# Shaping an antibody interface on a Haloferacaceae Tat signal sequence protein

The surface covered by the binder was a stretch of β-strands, bordered by loops and a short helical turn, where nonpolar side chains lay among arginines and glutamates. It belonged to a Haloferacaceae protein, or possibly one domain of it, annotated as a Tat (twin-arginine translocation) pathway signal sequence. All structures and outcomes here were predicted by computation, and none was measured.

Target sequence: MNRRRFLAALPLGFATGCLGASPFAPNPHPKRVFVAQVDPLPEEFEFRIDAEVRTETVTDDHPATLVLTATNGGDARPVSVATGKCSPFNRSRGRSDGGGLWLYRAGAEPGERPRNRWTRGGDGVRTHPAYGCAMREWAAGETRTYEYGVWDDERTDGYYEPGWYRWRLPVRVGTGEDEREAAWFLKLRVVDAE

Starting antibody Fv: VH: EVQLVESGGGLVQPGGSLRLSCAASGFNFIFYDTHWVRQAPGKGLEWVASISGFNFDTSYADSVKGRFTISADTSKNTAYLQMNSLRAEDTAVYYCARKHIFKGVTNKNKNPFYWGQGTLVTVSS VL: DIQMTQSPSSLSASVGDRVTITCRASQSIDNELAWYQQKPGKAPKLLIYSASILGSGVPSRFSGSRSGTDFTLTISSLQPEDFATYYCQQDYDLRWTFGQGTKVEIK

Predicted complex (target, then binder):
């Protein structure tokens, strides 16, 4: 429920020295995010989603960035990788399982950033009305790229708490009795930066 | 066979608590959003709460926010509605509903919505 | 929240009549609207989803249509078993909302 670790209590409060400011904790603000695991769709789907963290570090100037690349390896056919808006992990589905991180599409405006942290400020409702994005035709070999900022979840205490964070993405291919559906899984790891 | 079965309804005094369960069979939890919908005697349908199968996002009607909590146990394919600080106006039949998460046209032989039979909650002195 | 305005609140009709029930959304919801039939003491039964797609096992005399934010349920030839209350419902997001219902009485 609450995912806070007290590791995220203040940035180093101690001055440098043998006791309080050892090199092992020089800057608790910087974090690193990287892909820990991708569970691909079943091979018979002939549909692949690759994940890459393009910018691994979280700094005052930028969050980490995630890039998903989806490829239809089969014949032209209807495919859905979305459950609301016409992209994976729309705003209503961008939260990690159990909370802790949010994925926001590049160019999204998630809200105010208190203290220049990558945490959505304000008290607005996180559920957003969205157009339905039903299946659409994907050409054979068609590739689409989706870019996200990896943000801290304002509903959990702390700031990019070190740990593991999971997302599930439902994918549907085909129509009628040929319709198949499965989940694609992504796991990100957050660690303190050196 | 697809089934949703609600349980846990009953008579409770104002200020009391009840926990409703919605047990499902024939569903893969991660492909459905689960909703609680209630109907007071002689009244229409009122949405109460929802939980997403994919990221466990929750939403609550304003009338129950802060008093009700929706949760799920994916290993049991079961959703729960914890109802605290119950009031007379919470008296209703409570339905569990599930909606398949994919929008648009689905298999011609399947419905995207499923409903349980309902369970009666009566809040009375 | 998305408001669903349903009309009429009740109507009386004879077997064989064409019946039309309307529902208007307070904002665009694309085609994310369902119609339900509910008989006394029973759970709602899905009739139409995605504005116009007939639910599995639902008789073809039921149909749905959309024009912008206005949605219509039509029963082309009312049957005795169609005596019920009908609801529209948006499923555009997790926060569902329902119309207030239309009671159809058969004379």
């Amino acid at each position: 429920m609450n995912r806070r670790r007290f590791l995220a209590a203040l940035p180093l409060g101690f001055a440098t020295g043998c006791l309080g400011a050892s090199p092992f904790a020089p800057n608790p603000h910087p974090k690193r995010v990287f892909v820990a695991q991708v569970d691909p769709l079943p091979e018979e789907f002939e549909f692949r989603i690759d994940a890459e963290v393009r910018t691994e570090t979280v700094t005052d100037d930028h969050p980490a960035t995630l890039v998903l690349t989806a490829t239809n390896g089969g014949d032209a056919r209807p495919v859905s990788v979305a459950t609301g808006k016409c992209s994976p992990f729309n705003r209503s589905r961008g939260r990690s399982d159990g909370g802790g991180l949010w994925l926001y599409r590049a160019g999204a405006e998630p809200g105010e950033r208190p203290r220049n942290r990558w945490t959505r400020g304000g008290d607005g409702v996180r559920t957003h009305p969205a157009y339905g994005c039903a299946m659409r035709e994907w050409a054979a070999g068609e590739t689409r790229t989706y870019e996200y900022g990896v943000w801290d979840d304002e509903r959990t205490d702390g700031y990019y708490e070190p740990g593991w964070y999971r997302w599930r993405l439902p994918v549907r291919v085909g129509t009628g009795e040929d319709e198949r559906e499965a989940a694609w899984f992504l796991k990100l790891r957050v660690v303190d930066a050196e | 066979e697809v089934q949703l079965v609600e349980s846990g309804g009953g008579l409770v005094q104002p200020g009391g608590s009840l926990r409703l369960s919605c047990a499902a069979s024939g569903f893969n939890f991660i492909f459905y959003d689960t909703h609680w919908v209630r109907q007071a005697p002689g009244k229409g349908l009122e949405w109460v709460a929802s939980i997403s199968g994919f990221n466990f996002d929750t939403s609550y009607a304003d009338s129950v926010k802060g008093r009700f909590t929706i949760s799920a146990d994916t290993s049991k394919n079961t959703a729960y509605l914890q109802m605290n600080s119950l009031r007379a106006e919470d008296t209703a039949v409570y339905y569990c509903a599930r909606k398949h998460i994919f929008k648009g046209v689905t298999n011609k032989n399947k419905n995207p919505f499923y409903w349980g039979q309902g369970t009666l909650v009566t809040v009375s002195s | 929240d998305i408001q669903m305005t349903q009309s009429p609140s009740s109507l009386s009709a004879s077997v064989g009549d064409r019946v039309t029930i309307t529902c208007r959304a307070s904002q665009s919801i694309d085609n994310e609207l369902a119609w339900y039939q509910q008989k006394p003491g029973k759970a709602p039964k899905l009739l139409i989803y995605s504005a116009s797609i007939l639910g599995s096992g639902v008789p073809s005399r039921f149909s749905g249509s959309r024009s912008g934010t206005d949605f219509t349920l039509t029963i082309s030839s009312l049957q005795p078993e169609d005596f019920a209350t009908y609801y529209c419902q948006q499923d555009y997001d997790l926060r569902w909302t329902f119309g207030q219902g239309t009671k159809v009485e058969i004379k």

The prefixes H: and L: mark the binder's heavy and light chains, and unprefixed residues belong to the target. Numbering runs sequentially along each chain rather than by an antibody scheme. Each round altered the parent, the best design up to that point.

At the start, all three heavy-chain CDR loops met target Pro170, through H:Phe31, H:Phe54, H:Ile101 and H:Phe102.

## The loops around Pro170

In round 1, the H:F54K variant had a greatly weakened predicted interaction with the target. H:Phe54 had rested on Arg168, Leu169 and Pro170, with a backbone hydrogen bond to Arg168, but the variant could not be placed reliably. Lysine probably suited this spot poorly because it brought positive charge near Arg93 and Arg168.

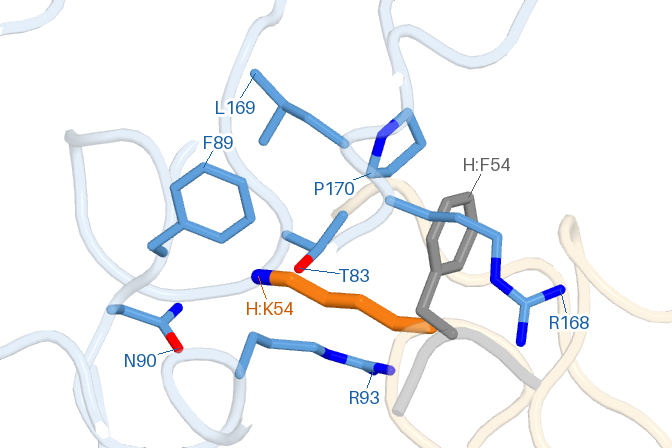
H:F54K laid onto the parent's pose near Arg93, Arg168 and Pro170, with the old side chain gray, the new one orange and target residues blue. These views use one predicted model apiece and draw its polar contacts as dashes; some don't hold up in repeat predictions, and the text doesn't count them.

What H:D57Y + H:F102Y + H:V105I produced in round 2 was tighter predicted binding, and the variant became the parent. H:Asp57 had only grazed Ser92 and Arg95, whereas tyrosine packed against both, reached Trp102 and Arg155, and hydrogen-bonded to Arg155. H:Tyr102 kept Ser80 and Pro170, exchanged Val171, Arg172 and Glu181 for Val81, Ala82 and Thr83, and hydrogen-bonded to the backbones of Val81 and Pro170. H:Ile105 merely brushed Met135. The tyrosines, offering both a ring and a hydroxyl, were the likeliest contributors, though neither was tested alone.

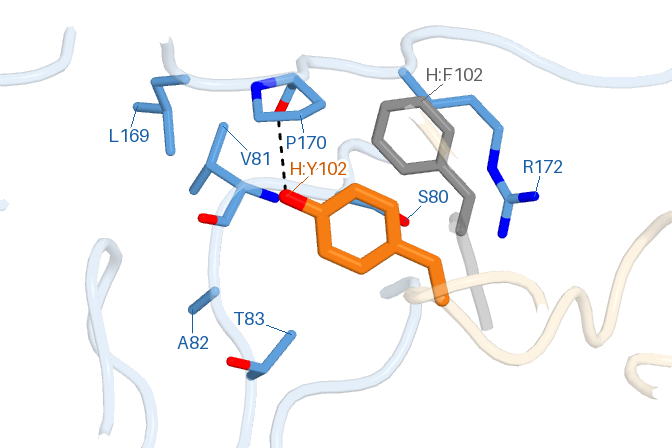
H:F102Y beside Ser80, Val81, Ala82, Thr83 and Pro170.

When H:F31Y + H:D33S + H:T106L was applied in round 3, predicted binding fell steeply, and no dependable pose emerged. In the parent, H:Phe31 lay on Pro170, Val171, Glu181 and Ala182, H:Asp33 formed a salt bridge with Arg93, and H:Thr106 touched Thr175. Losing the charge pair or crowding the ring's site with a hydroxyl could each have hurt.

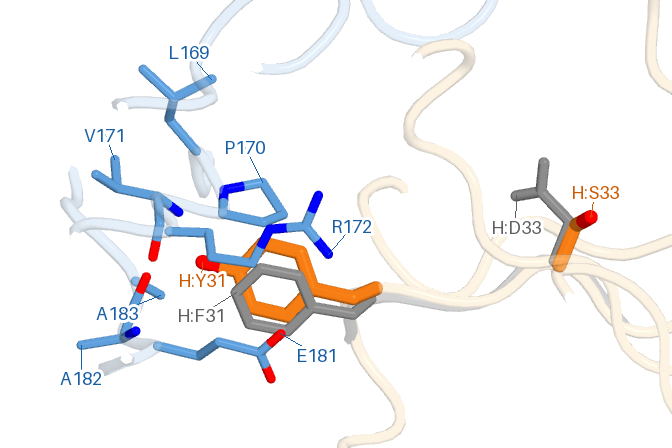
H:F31Y + H:D33S laid onto the parent's pose near Pro170, Val171, Glu181 and Ala182.

The binder bearing H:F31L + H:F54G + H:I101V, in round 4, was predicted to underperform the parent badly. Its position on the target was uncertain. All three original side chains had touched Pro170, and H:Phe54 and H:Ile101 also met Arg93, so shrinking them together may have removed too much nonpolar cover.

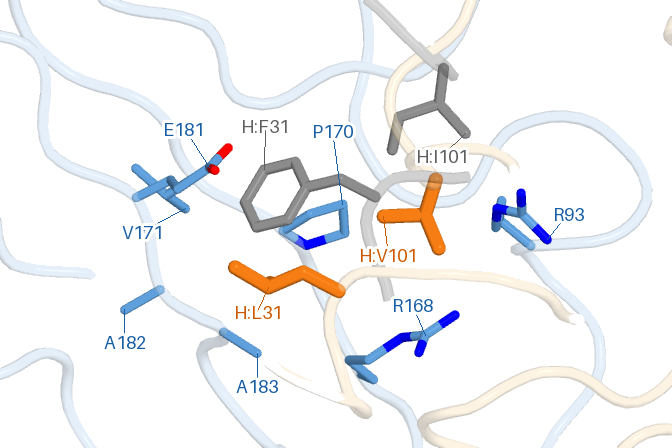
H:F31L + H:I101V near Arg93, Pro170, Val171 and Ala182.

The prediction for round 5, H:D33G + H:F54Y + H:N55R, came down to two words: much worse. No convincing complex was obtained. Glycine could not supply the salt bridge to Arg93, and arginine replaced H:Asn55, which had hydrogen-bonded to the backbones of Ser92 and Arg95. Making the binder more positive beside these arginines was a plausible cause, although the added hydroxyl at H:54 could also have mattered.

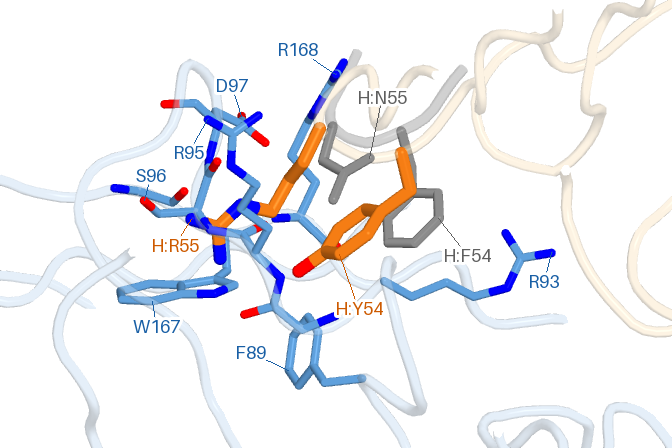
H:F54Y + H:N55R laid onto the parent's pose near Arg93, Arg95 and Arg168.

Carrying H:F54S + H:F56L + H:I101L, the round 6 design was predicted to bind more strongly than the parent, and replaced it. H:Ser54 gave up Arg93 but kept Pro170 and the backbone hydrogen bond to Arg168, so a ring appeared dispensable there. H:Leu101 preserved isoleucine's packing on Arg93 and Pro170, while H:Leu56 lost phenylalanine's faint touch on Arg168. Elsewhere, H:Thr106 gained a hydrogen bond to Glu179. These modest shifts did not single out a cause.

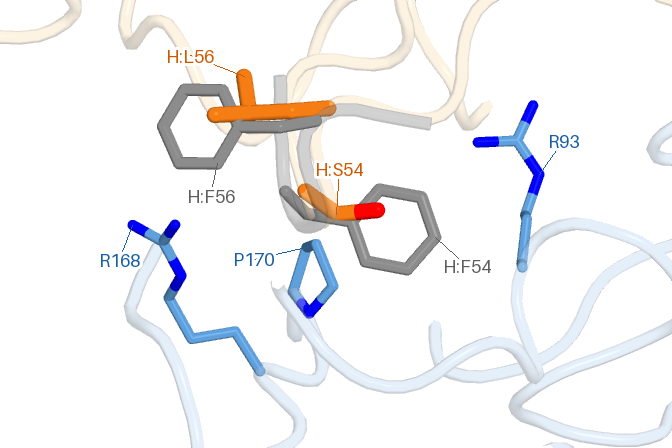
H:F54S + H:F56L near Arg93, Arg168 and Pro170.

## CDR-H1 and its neighbors

In the H:N28Q variant of round 7, the modelled interaction was greatly weakened. Asparagine and the longer glutamine both only skimmed Glu181. H:Thr106 lost its hydrogen bond to Glu179, and H:Lys103 gained contact with Gly132. The contacts did little to explain so large a loss.

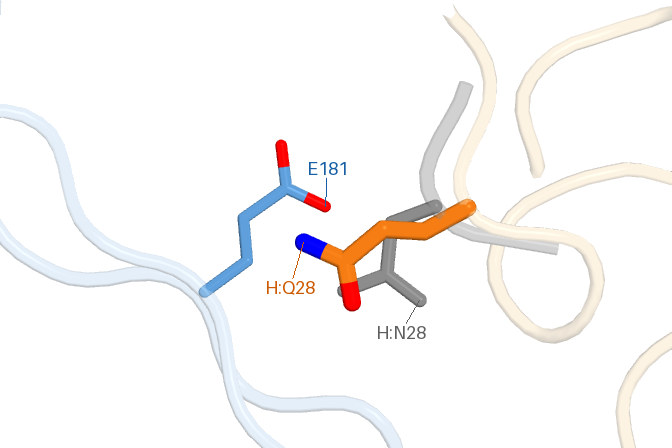
H:N28Q beside Glu181.

Round 8 introduced H:F31V + H:Y57E + H:H100G, which produced far weaker predicted binding. The model found no trustworthy arrangement. The substitutions removed the ring on Pro170 and Val171, the ring on Arg95, Trp102 and Arg155, and the histidine that hydrogen-bonded to Glu181. Any attraction between the new glutamate and nearby arginines apparently could not compensate.

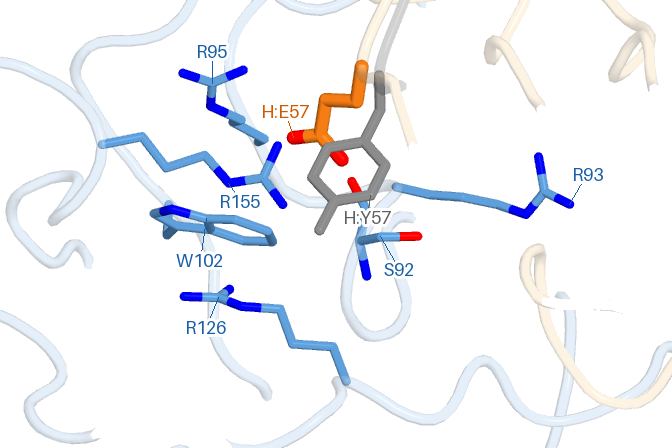
H:Y57E laid onto the parent's pose near Ser92, Arg95, Trp102 and Arg155.

With H:I30V + H:F31E + H:H100R applied in round 9, expected binding dropped sharply, again without a credible pose. Valine shortened a side chain that had rested on Ala183, and arginine replaced the hydrogen-bonding partner of Glu181. Glutamate at H:31 looked especially ill suited, as it would put negative charge on a largely nonpolar patch beside Glu181, but its effect was not isolated.

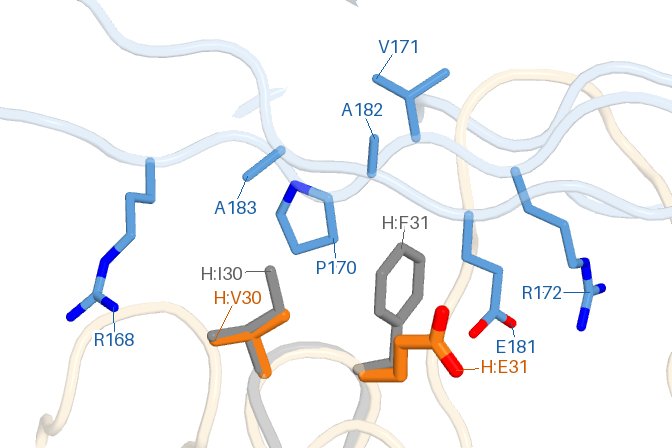
H:I30V + H:F31E laid onto the parent's pose near Pro170, Glu181 and Ala183.

In round 10, the binder bearing H:N55E + H:Y102N + H:G104L fell far short of the parent in prediction. Its docking remained unresolved. H:Tyr102 had spanned Ser80, Val81, Ala82, Pro170 and Arg172, a surface too broad for asparagine. Glutamate could not donate side-chain hydrogen bonds as H:Asn55 could, and leucine may have constrained the loop where H:Gly104 passed Met135 and Arg172.

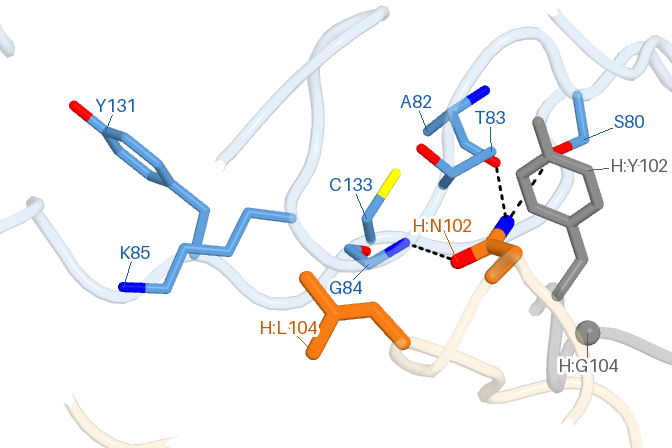
H:Y102N + H:G104L near Ser80, Ala82, Thr83 and Tyr131.

## The base of CDR-H3 and the CDR-H2 flank

Round 11, H:P112Y, could be summed up as much better in prediction, and this variant became the parent. Neither proline nor tyrosine made lasting contact with the target. However, H:Ile30 now reached Pro170, and H:Lys103 packed on Gly132 and formed a backbone hydrogen bond to Arg172. The benefit was presumably indirect: releasing proline's backbone constraint, or adding a ring at the base of CDR-H3, may have helped the loop settle.

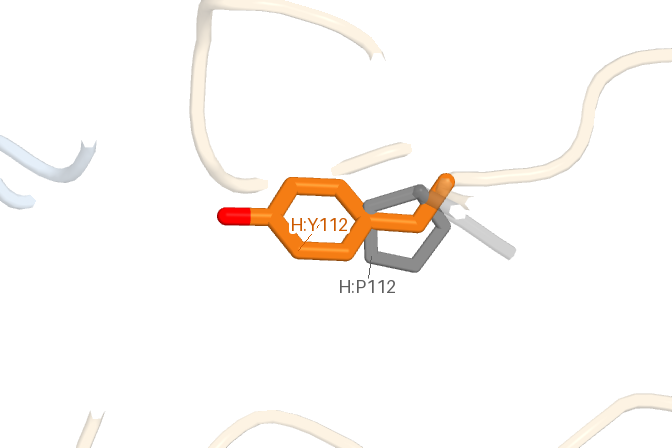
H:P112Y, with no target residue near enough to be drawn.

Carrying H:Y57Q + H:T58A + H:K99W, the round 12 design was predicted to be a weaker binder than the parent. H:Gln57 hydrogen-bonded to Arg95 but lost tyrosine's broad packing and its bond to Arg155. The backbone hydrogen bond from H:58 to Arg155 also disappeared, as did the contact of H:99 with Tyr131. CDR-H3 traded some contacts for others. The loosened hold around Arg155 was one plausible cause.

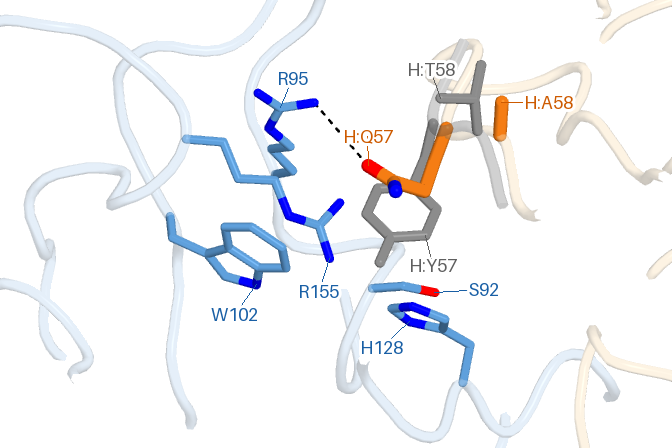
H:Y57Q + H:T58A near Ser92, Arg95, Trp102 and Arg155.

In round 13, H:S54E greatly weakened the computed interaction. Glutamate kept serine's contacts with Arg168 and Pro170 and even added packing and a salt bridge with Arg93. Meanwhile, L:Tyr92 left Pro129, and L:Leu94 shifted from Ala130 to His128. The cost of stripping water from a charged group may have outweighed the new pairing, which would also fit the result with lysine in round 1.

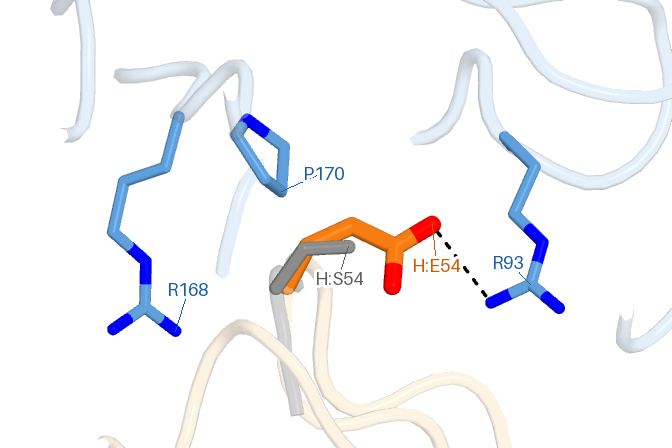
H:S54E beside Arg93, Arg168 and Pro170.

What H:I30W + H:S54W + H:T106Y produced in round 14 was much weaker predicted binding. H:Trp54 spread onto Thr83, Phe89, Arg93 and Leu169, but position H:30 abandoned Pro170 and Ala183 for Arg168. H:Tyr106 still lay on Met135 and Thr175, without threonine's hydrogen bond to the Gly176 backbone. H:Leu101 lost Pro170, and H:Gly104 lost its backbone bond to Arg172. The added bulk seemed to displace useful contacts.

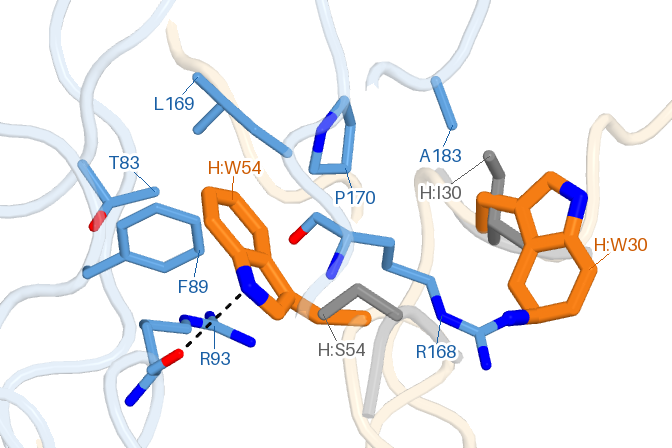
H:I30W + H:S54W near Phe89, Arg93, Arg168, Pro170 and Ala183.

## The tip of CDR-H3 and the light chain

When H:N107D + L:Q27T + L:Y92F was applied in round 15, predicted binding went down markedly. H:Asn107 had lightly touched Gly176 and Glu179, and aspartate placed a like charge beside that glutamate. L:Phe92 stayed on Pro129 but lost the backbone-to-backbone hydrogen bond with Ala130, and H:Gly104 lost its bond to Arg172. Position L:27 had no stable contact before or after. Repulsion and slight backbone shifts probably both contributed.

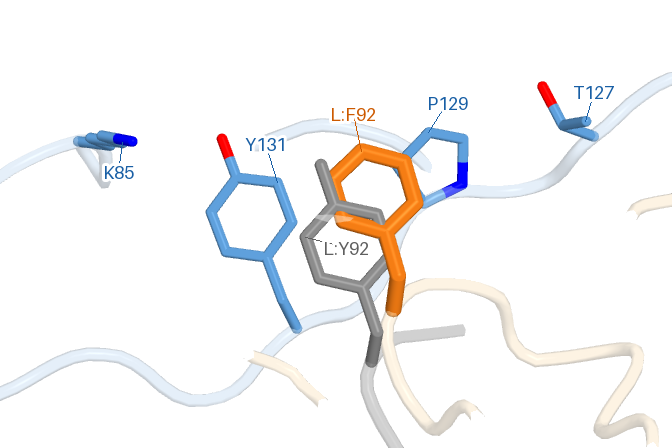
L:Y92F near Lys85, Thr127, Pro129 and Tyr131.

The binder bearing H:T106S, in round 16, was predicted to perform far below the parent. Threonine had packed on Met135 and Thr175 and hydrogen-bonded to the Gly176 backbone, while serine held none of these. The H:Lys110 salt bridge to Glu181 and the L:Asp93 contact with His128 also vanished. Threonine's methyl group may have both supplied packing and oriented its hydroxyl.

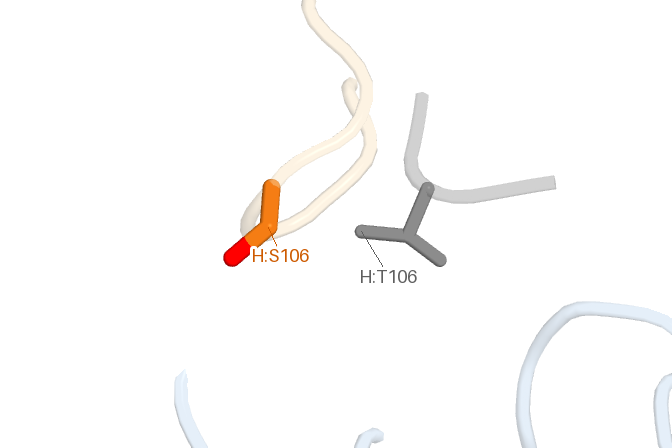
H:T106S with the parent laid onto the variant's pose and no target residue near enough to be drawn.

For round 17, H:K103N, the predicted verdict was much worse. Asparagine lost lysine's packing on Gly132 and the backbone hydrogen bond to Arg172. H:Asn107 and H:Tyr112 gained bonds to Gly176 and Glu179, respectively, but H:Ile30 left Pro170, H:Lys110 left Glu181 and L:Tyr92 left Pro129. Lysine's long side chain may have helped keep the loop seated.

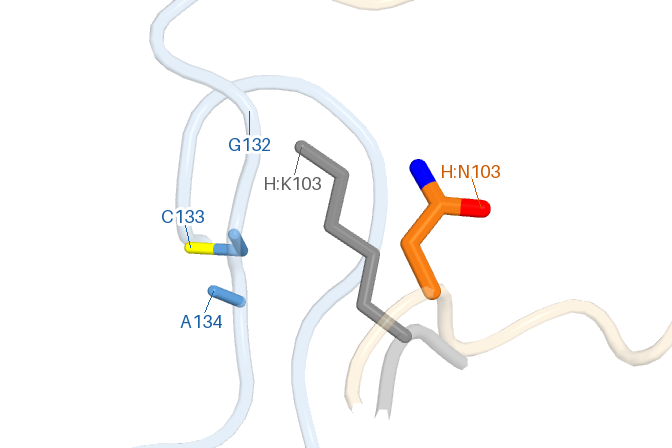
H:K103N beside Gly132, Cys133 and Ala134.

## The interface as a whole

The best design was that of round 11, which carried H:F54S + H:F56L + H:D57Y + H:I101L + H:F102Y + H:V105I + H:P112Y. It was predicted to bind far better than the starting antibody, and its interface was modelled with confidence.

Final sequence: VH: EVQLVESGGGLVQPGGSLRLSCAASGFNFIFYDTHWVRQAPGKGLEWVASISGSNLYTSYADSVKGRFTISADTSKNTAYLQMNSLRAEDTAVYYCARKHLYKGITNKNKNYFYWGQGTLVTVSS VL: DIQMTQSPSSLSASVGDRVTITCRASQSIDNELAWYQQKPGKAPKLLIYSASILGSGVPSRFSGSRSGTDFTLTISSLQPEDFATYYCQQDYDLRWTFGQGTKVEIK

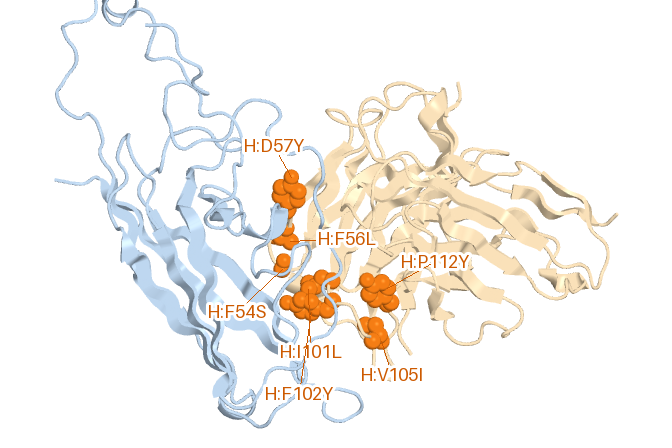
The whole final complex, with the target pale blue, the binder pale orange and side chains that differ from the start shown as orange spheres.

The predictions favored nonpolar cover around Pro170 from H:Ile30, H:Phe31 and H:Leu101, flanked by tyrosines at H:57 and H:102 that could both pack and hydrogen-bond. Every variant replacing H:Phe31 fared badly, although each carried other substitutions. Small, neutral serine suited H:54. In CDR-H3, single substitutions supported a long lysine at H:103, a branched threonine at H:106 and tyrosine over proline at H:112. The favored design also paired H:Asp33 with Arg93 and H:Lys110 with Glu179 and Glu181, while the light chain rested on the loop from His128 to Ala130.

The predictions argued against either charge at H:54 and against lengthening H:Asn28. Less directly, they disfavored negative charge near Glu179 and Glu181, added positive charge near Arg93 and Arg95, and crowding Pro170 with tryptophans. A new contact was no guarantee of gain, and the models favored keeping CDR-H3 and the light chain seated on the target.